Minibinder design against limonene-1,2-epoxide hydrolase

The target is a bacterial limonene-1,2-epoxide hydrolase.

Target sequence: MSEHPNHQLLEKLYQSFQNGDAAGMRACYHPEATFEDPAFGKLKGDEVGQMWTMLLERSAGQLDITYSQIQADDHTGSAYWEAKYLFSKTKRPVHNKINSRFRFQDGLIIDQKDTFSMWRWSSMALGATGKLLGFTAFLKRKVQRQSRTLLWKYMGR

Starting binder sequence: SEEERERRLRAIAQFYEDIVTLLEWGAEDEGATEEEREEQREIAIFLIRLLRRLVREEERRAQ

All structures and binding effects described here come from computational prediction, and none has been measured.

The first candidate carries Q14I and L22V, both in the binder's first helix, and its predicted binding is much weaker than the starting design's. Originally, Gln14 grazes the target's Arg92, and Leu22 lightly touches its Thr129, Leu133 and Leu139. The candidate cannot be placed reliably on the target. Valine may be too short for that largely nonpolar patch, but neither substitution is tested alone.

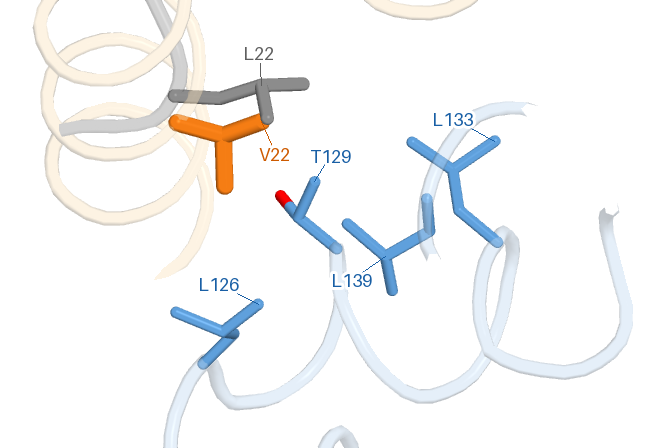
L22V is shown near the target's Leu126, Thr129, Leu133 and Leu139, with the old side chain in gray, the new one in orange and target residues in blue. Only one of the repeated predictions is pictured each time, with dashes for its possible hydrogen bonds; the text goes by what most predictions agree on, which may be fewer bonds.

E28D with Q40I makes predicted binding much weaker. In the starting design, Glu28 in the binder's loop forms a salt bridge with the target's Lys89, while Gln40 in the second helix rests against the target's Phe138. No dependable binding pose emerges. Aspartate has less reach than glutamate and isoleucine has no polar tip, either of which could matter.

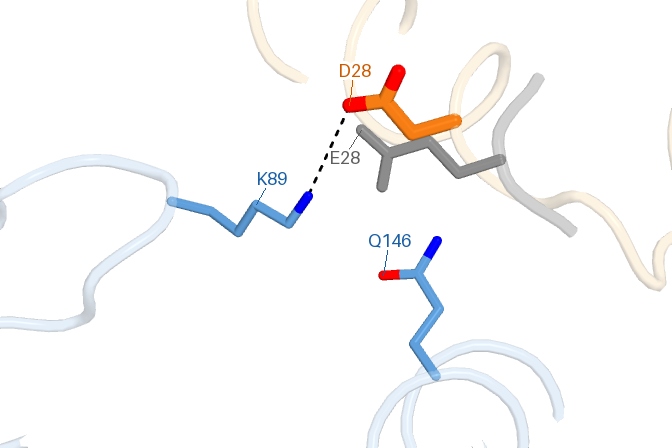
E28D is shown with the target's Lys89 and Gln146.

The next candidate pairs F15Q with Q40E, and predicted binding is about unchanged. Phe15, in the first helix, lies against the target's Ala128 and Leu132, whereas glutamine only brushes Ala128 and Thr129. Glu40 keeps the contact with the target's Phe138 and adds salt bridges to its Lys142 and Arg145. Elsewhere, the binder gains some packing but loses Glu28's salt bridge and Asp18's hydrogen bond. Gains and losses may cancel, and the starting design is kept.

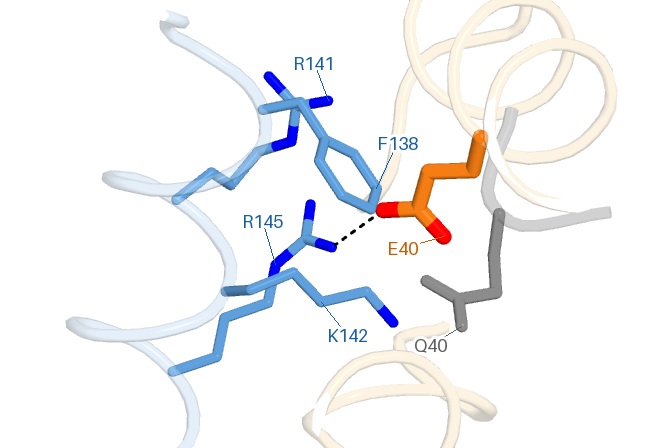
Q40E is shown with the target's Phe138, Arg141, Lys142 and Arg145.

With E36D and I43V, both in the second helix, predicted binding is much stronger. Asp36 preserves Glu36's salt bridge to the target's Arg145 and also nestles against that side chain. Val43, like isoleucine, meets the target's Leu133 and Phe138. The binder's Leu22 now reaches the target's Lys142, and its Glu30 pairs with Lys153. Shorter side chains of the same character may let the helix settle more closely, though their separate effects are unknown. This becomes the best design so far, and both substitutions carry forward.

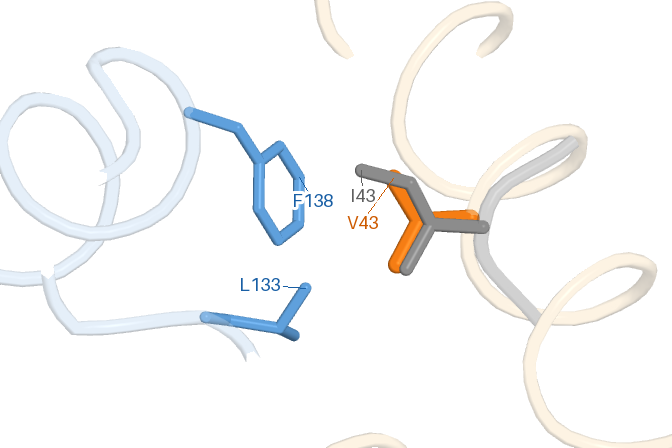
I43V is shown with the target's Leu133 and Phe138.

Q14R and D29Q together give weaker predicted binding than the best design so far. Arg14 makes no lasting contact where glutamine skimmed the target's Arg92. In the loop, Gln29 trades aspartate's salt bridge with the target's Arg145 for packing and a hydrogen bond there, plus a hydrogen bond to the backbone of its Lys142. The binder's Gln40 also leaves the target's Phe138. A neutral amide may be a poorer partner than an acid for this basic patch.

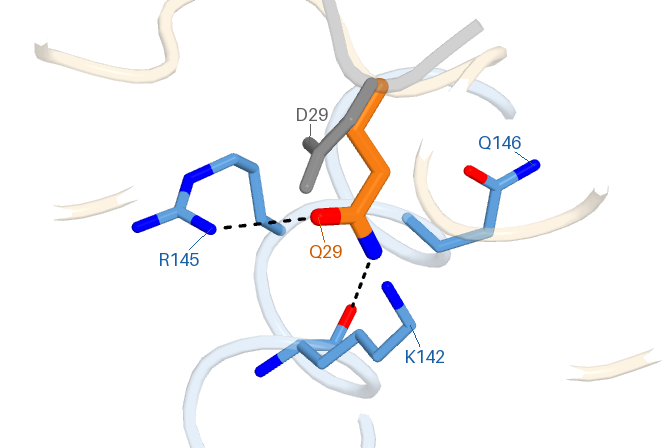
D29Q is shown with the target's Lys142, Arg145 and Gln146.

For D18I with Q40K, predicted binding is far weaker. Asp18, in the first helix, normally forms a salt bridge with the target's Arg92, touches its Gly127 and hydrogen-bonds to the backbone of its Ala128. Gln40 lies against the target's Phe138 and hydrogen-bonds to its Lys142. The candidate's placement is uncertain. Isoleucine cannot make aspartate's polar interactions, and a lysine facing Lys142 would plausibly be repelled.

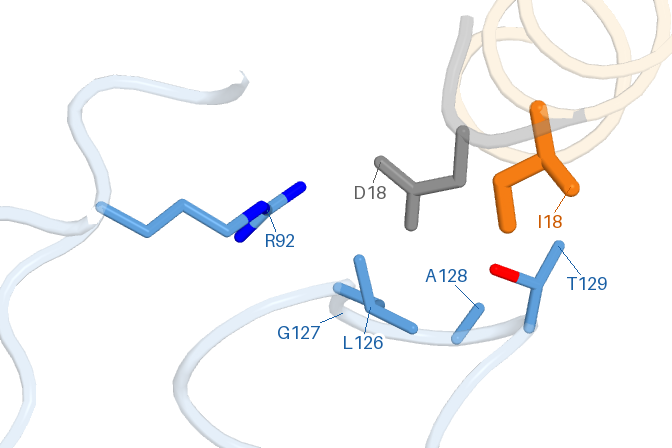
D18I, superimposed on the earlier design's pose, is shown with the target's Arg92, Leu126, Gly127, Ala128 and Thr129.

Combining E39R and L47S in the second helix also leaves predicted binding much weaker. Glu39 had lain against the target's Phe138 and paired with its Arg141, while Leu47 sat at the fringe of its Thr129, Leu132 and Leu133. There is no trustworthy pose for the candidate. Reversing the charge opposite Arg141 is a likely liability, and serine could also deprive the binder's own core of hydrophobic bulk.

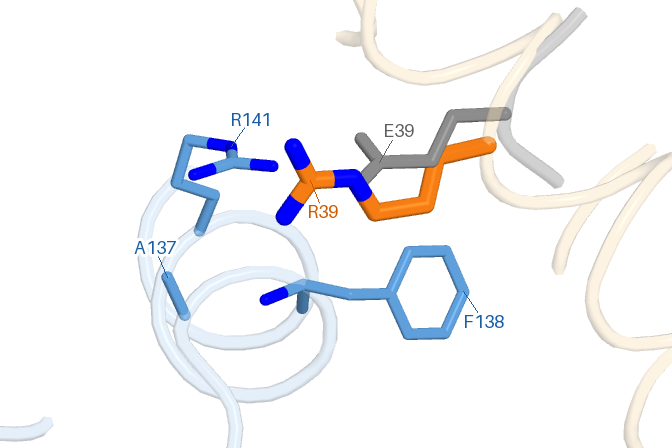
E39R, overlaid on the earlier design's pose, is shown with the target's Ala137, Phe138 and Arg141.

A candidate with Q14R and Q40M has much weaker predicted binding. This time Arg14 comes close to the target's Arg92, bringing positive charges together where neutral glutamine had been. Met40 touches the target's Phe138 and Lys142 but cannot reproduce glutamine's hydrogen bond to the lysine. Repulsion and the lost bond may both contribute, even though the binder's Asp29 picks up a salt bridge to Lys142.

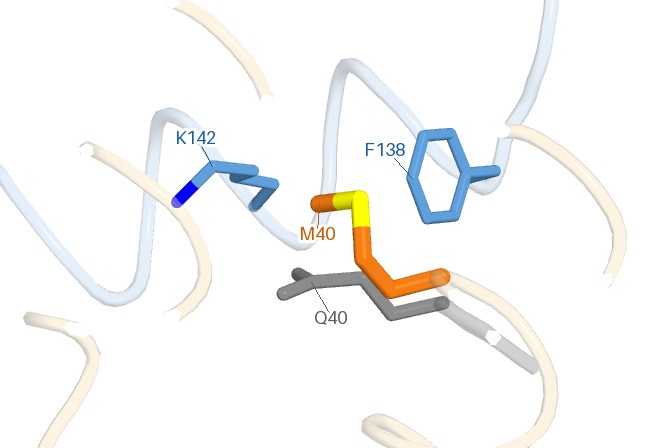
Q40M is shown with the target's Phe138 and Lys142.

V43L and L50F enlarge side chains on the second helix, and predicted binding is far weaker. Val43 had fitted against the target's Leu133 and Phe138, and Leu50 only just reached its Leu132. The modelling finds no convincing arrangement for the complex. Both replacements remain hydrophobic, which suggests a problem of size or shape.

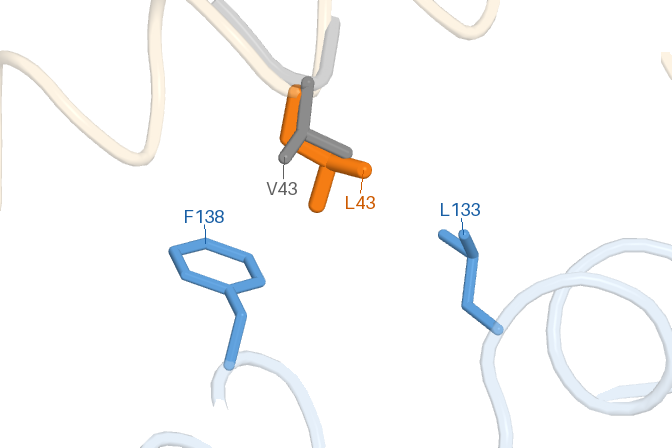
V43L is shown with the target's Leu133 and Phe138.

Predicted binding is much weaker with the loop substitutions D29W and E30D. In the best design so far, Asp29 pairs with the target's Arg145, while Glu30 touches its Thr149 and pairs with its Lys153. The candidate has no well-defined position on the target. Tryptophan puts a bulky neutral ring in place of a charge, and aspartate may fall short of the lysine.

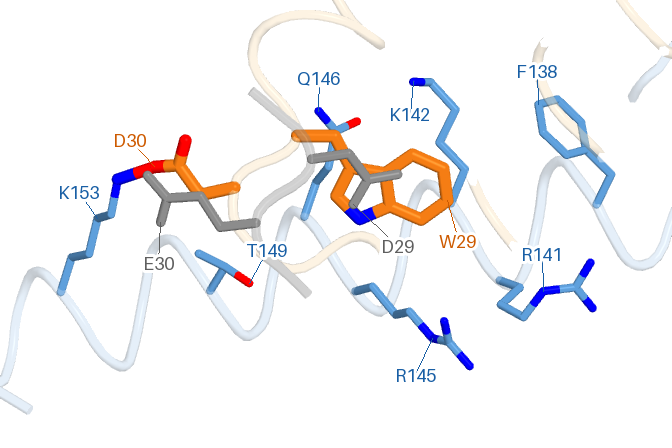
D29W and E30D are shown with the target's Phe138, Arg141, Lys142, Arg145, Gln146, Thr149 and Lys153.

W25F accompanied by Q40M yields much weaker predicted binding. Trp25, in the binder's loop, sits among the target's Phe87, Lys89, Leu126, Lys142, Val143 and Gln146, and its backbone hydrogen-bonds to Gln146. Gln40 supplies a hydrogen bond to the target's Lys142. No reliable pose is found. Phenylalanine may underfill the tryptophan's pocket, but Met40 also appeared in an earlier candidate that fared poorly, so the blame cannot be assigned.

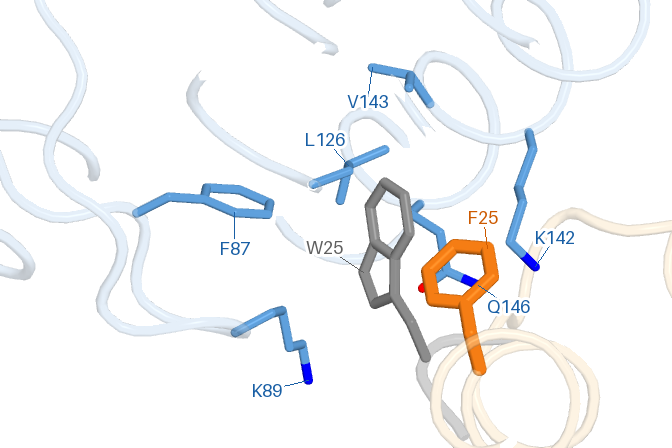
W25F, placed on the earlier design's pose, is shown with the target's Phe87, Lys89, Leu126, Lys142, Val143 and Gln146.

When L22F is paired with A32W, predicted binding is far weaker. Phe22 retains leucine's contacts with the target's Thr129 and Lys142 and extends to its Leu133 and Phe138. In the loop, Trp32 spreads across the target's Phe138, Lys142 and Arg145, where alanine had only grazed Arg145. However, the binder's Asp29 and Glu30 lose their salt bridges, and its Asp36 no longer nestles against Arg145. The large rings seem to gain packing at the expense of charge pairing.

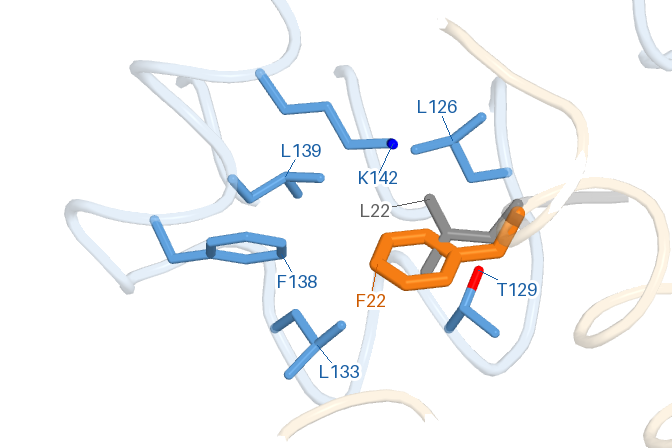
L22F is shown with the target's Leu126, Thr129, Leu133, Phe138, Leu139 and Lys142.

I19F with A32D produces much weaker predicted binding. Ile19, in the first helix, had only marginal contact with the target's Thr129, as did Ala32 with its Arg145. The candidate's pose is unresolved, and these slight contacts do not explain the result. An acid near Arg145 looks chemically reasonable, so disturbance of the binder's own fold is one possibility.

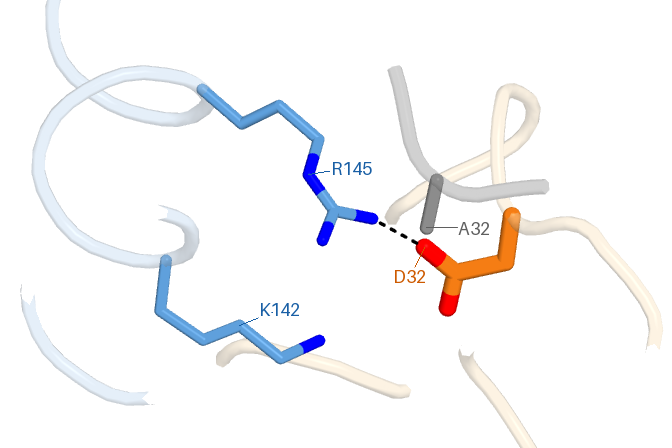
A32D is shown with the target's Lys142 and Arg145.

The candidate bearing D18E and L47R shows far weaker predicted binding. It lengthens the acid that engaged the target's Arg92 and Ala128 backbone, and puts a charge where leucine bordered the target's Thr129, Leu132 and Leu133. The complex cannot be modelled with confidence. As with serine earlier, a polar residue at binder position 47 may suit these nonpolar surroundings poorly.

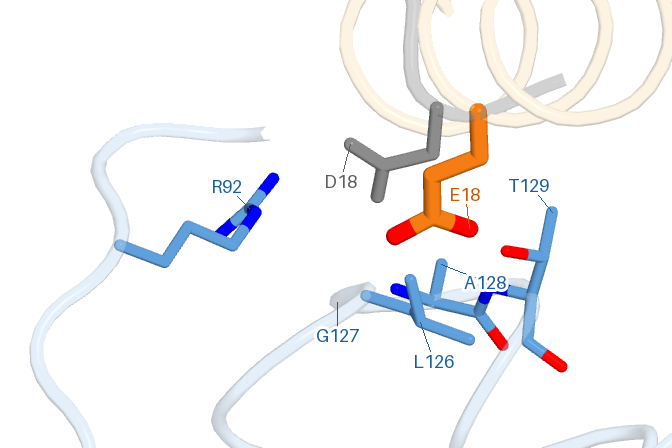
D18E, set onto the earlier design's pose, is shown with the target's Arg92, Leu126, Gly127, Ala128 and Thr129.

T21F together with Q40E makes predicted binding stronger. Thr21, in the first helix, scarcely reached the target's Lys89 and Thr90, whereas phenylalanine lies against both and against its Leu126. Glu40 stays on the target's Phe138 and replaces glutamine's hydrogen bond with salt bridges to its Lys142 and Arg145. Better surface coverage and charge matching probably outweigh the loss of the binder's Glu30 salt bridge and of Trp25's contact with Lys89. Both substitutions are kept in what is now the best design so far.

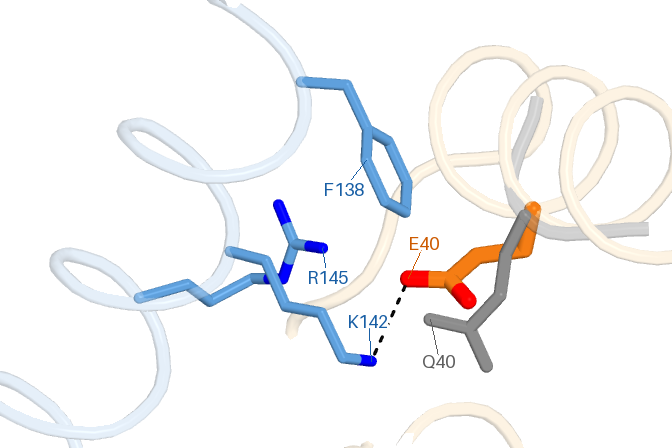
Q40E is shown with the target's Phe138, Lys142 and Arg145.

Q14A and D18E, added to that design, give weaker predicted binding. Ala14 loses glutamine's faint contact with the target's Arg92. Glu18 retains aspartate's interactions with the target's Arg92, Gly127 and Ala128, and adds packing against Ala128 and a hydrogen bond to the Thr129 backbone. The contacts offer no clear reason for the decline.

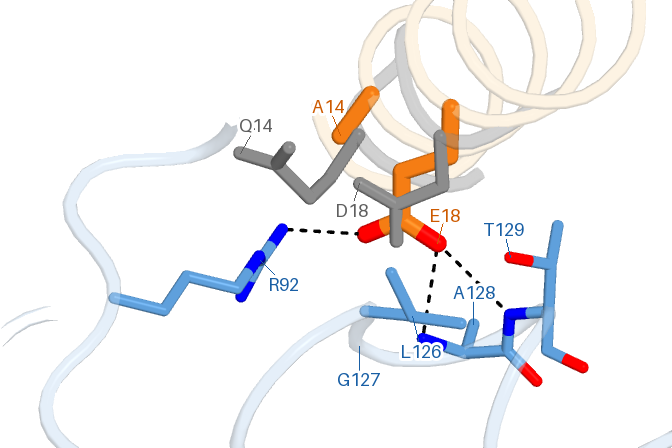
D18E and Q14A are shown with the target's Arg92, Leu126, Gly127, Ala128 and Thr129.

With D18A and G31A, predicted binding stays about level. Ala18 gives up the salt bridge to the target's Arg92 but sits against its Ala128 and Thr129, hydrogen-bonding to Thr129 through its own backbone. In the loop, Ala31 reaches the target's Arg145, where glycine had no stable contact. Nearby packing also rearranges. The Arg92 salt bridge thus appears dispensable in this combination, but neither substitution is carried forward.

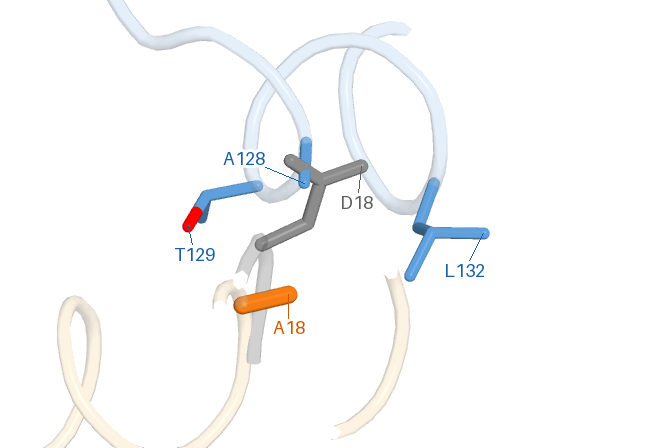
D18A is shown with the target's Ala128, Thr129 and Leu132, with the old binder superimposed on the new pose.

The best design overall carries T21F, E36D, Q40E and I43V. Its predicted binding is much stronger than the starting design's, and its interface is modelled with confidence.

Final binder sequence: SEEERERRLRAIAQFYEDIVFLLEWGAEDEGATEEDREEEREVAIFLIRLLRRLVREEERRAQ

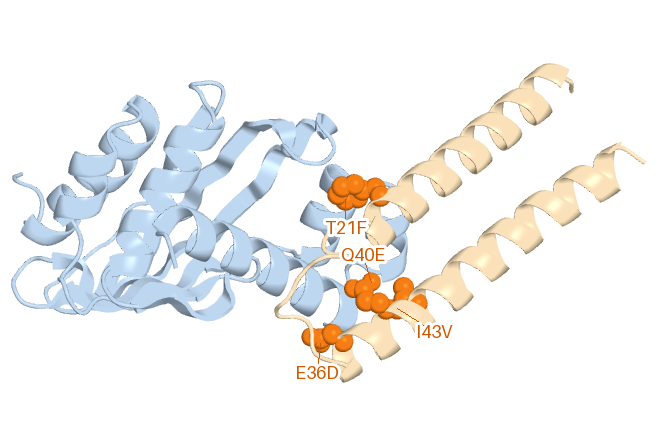
The whole final complex is shown with the target in pale blue, the binder in pale orange and the side chains that differ from the start as orange spheres.

Against this target, the predictions favor hydrophobic side chains of fitting size, flanked by acids. On the binder, Trp25 fills the site around the target's Phe87, Leu126 and Val143, and aromatic Phe21 covers the neighboring Lys89 and Thr90. The binder's Phe15 meets the target's Ala128 and Leu132, its Leu22 meets Thr129 and Lys142, and its compact Val43 meets Phe138. Acids at binder positions 29, 36, 39 and 40 complement the target's Arg141, Lys142 and Arg145, with aspartate favored at 29 and 36 and glutamate at 39 and 40. Binder position 18 does best with a short side chain, either aspartate or, alongside Ala31, alanine.

The predictions disfavor positive charges at binder positions 14, 39 and 40, nonpolar residues at 40, polar residues at 47, a smaller ring at 25 and extra bulk at 22, 29, 32 or 43. Because every candidate changes a pair of residues, these preferences are inferences from combinations.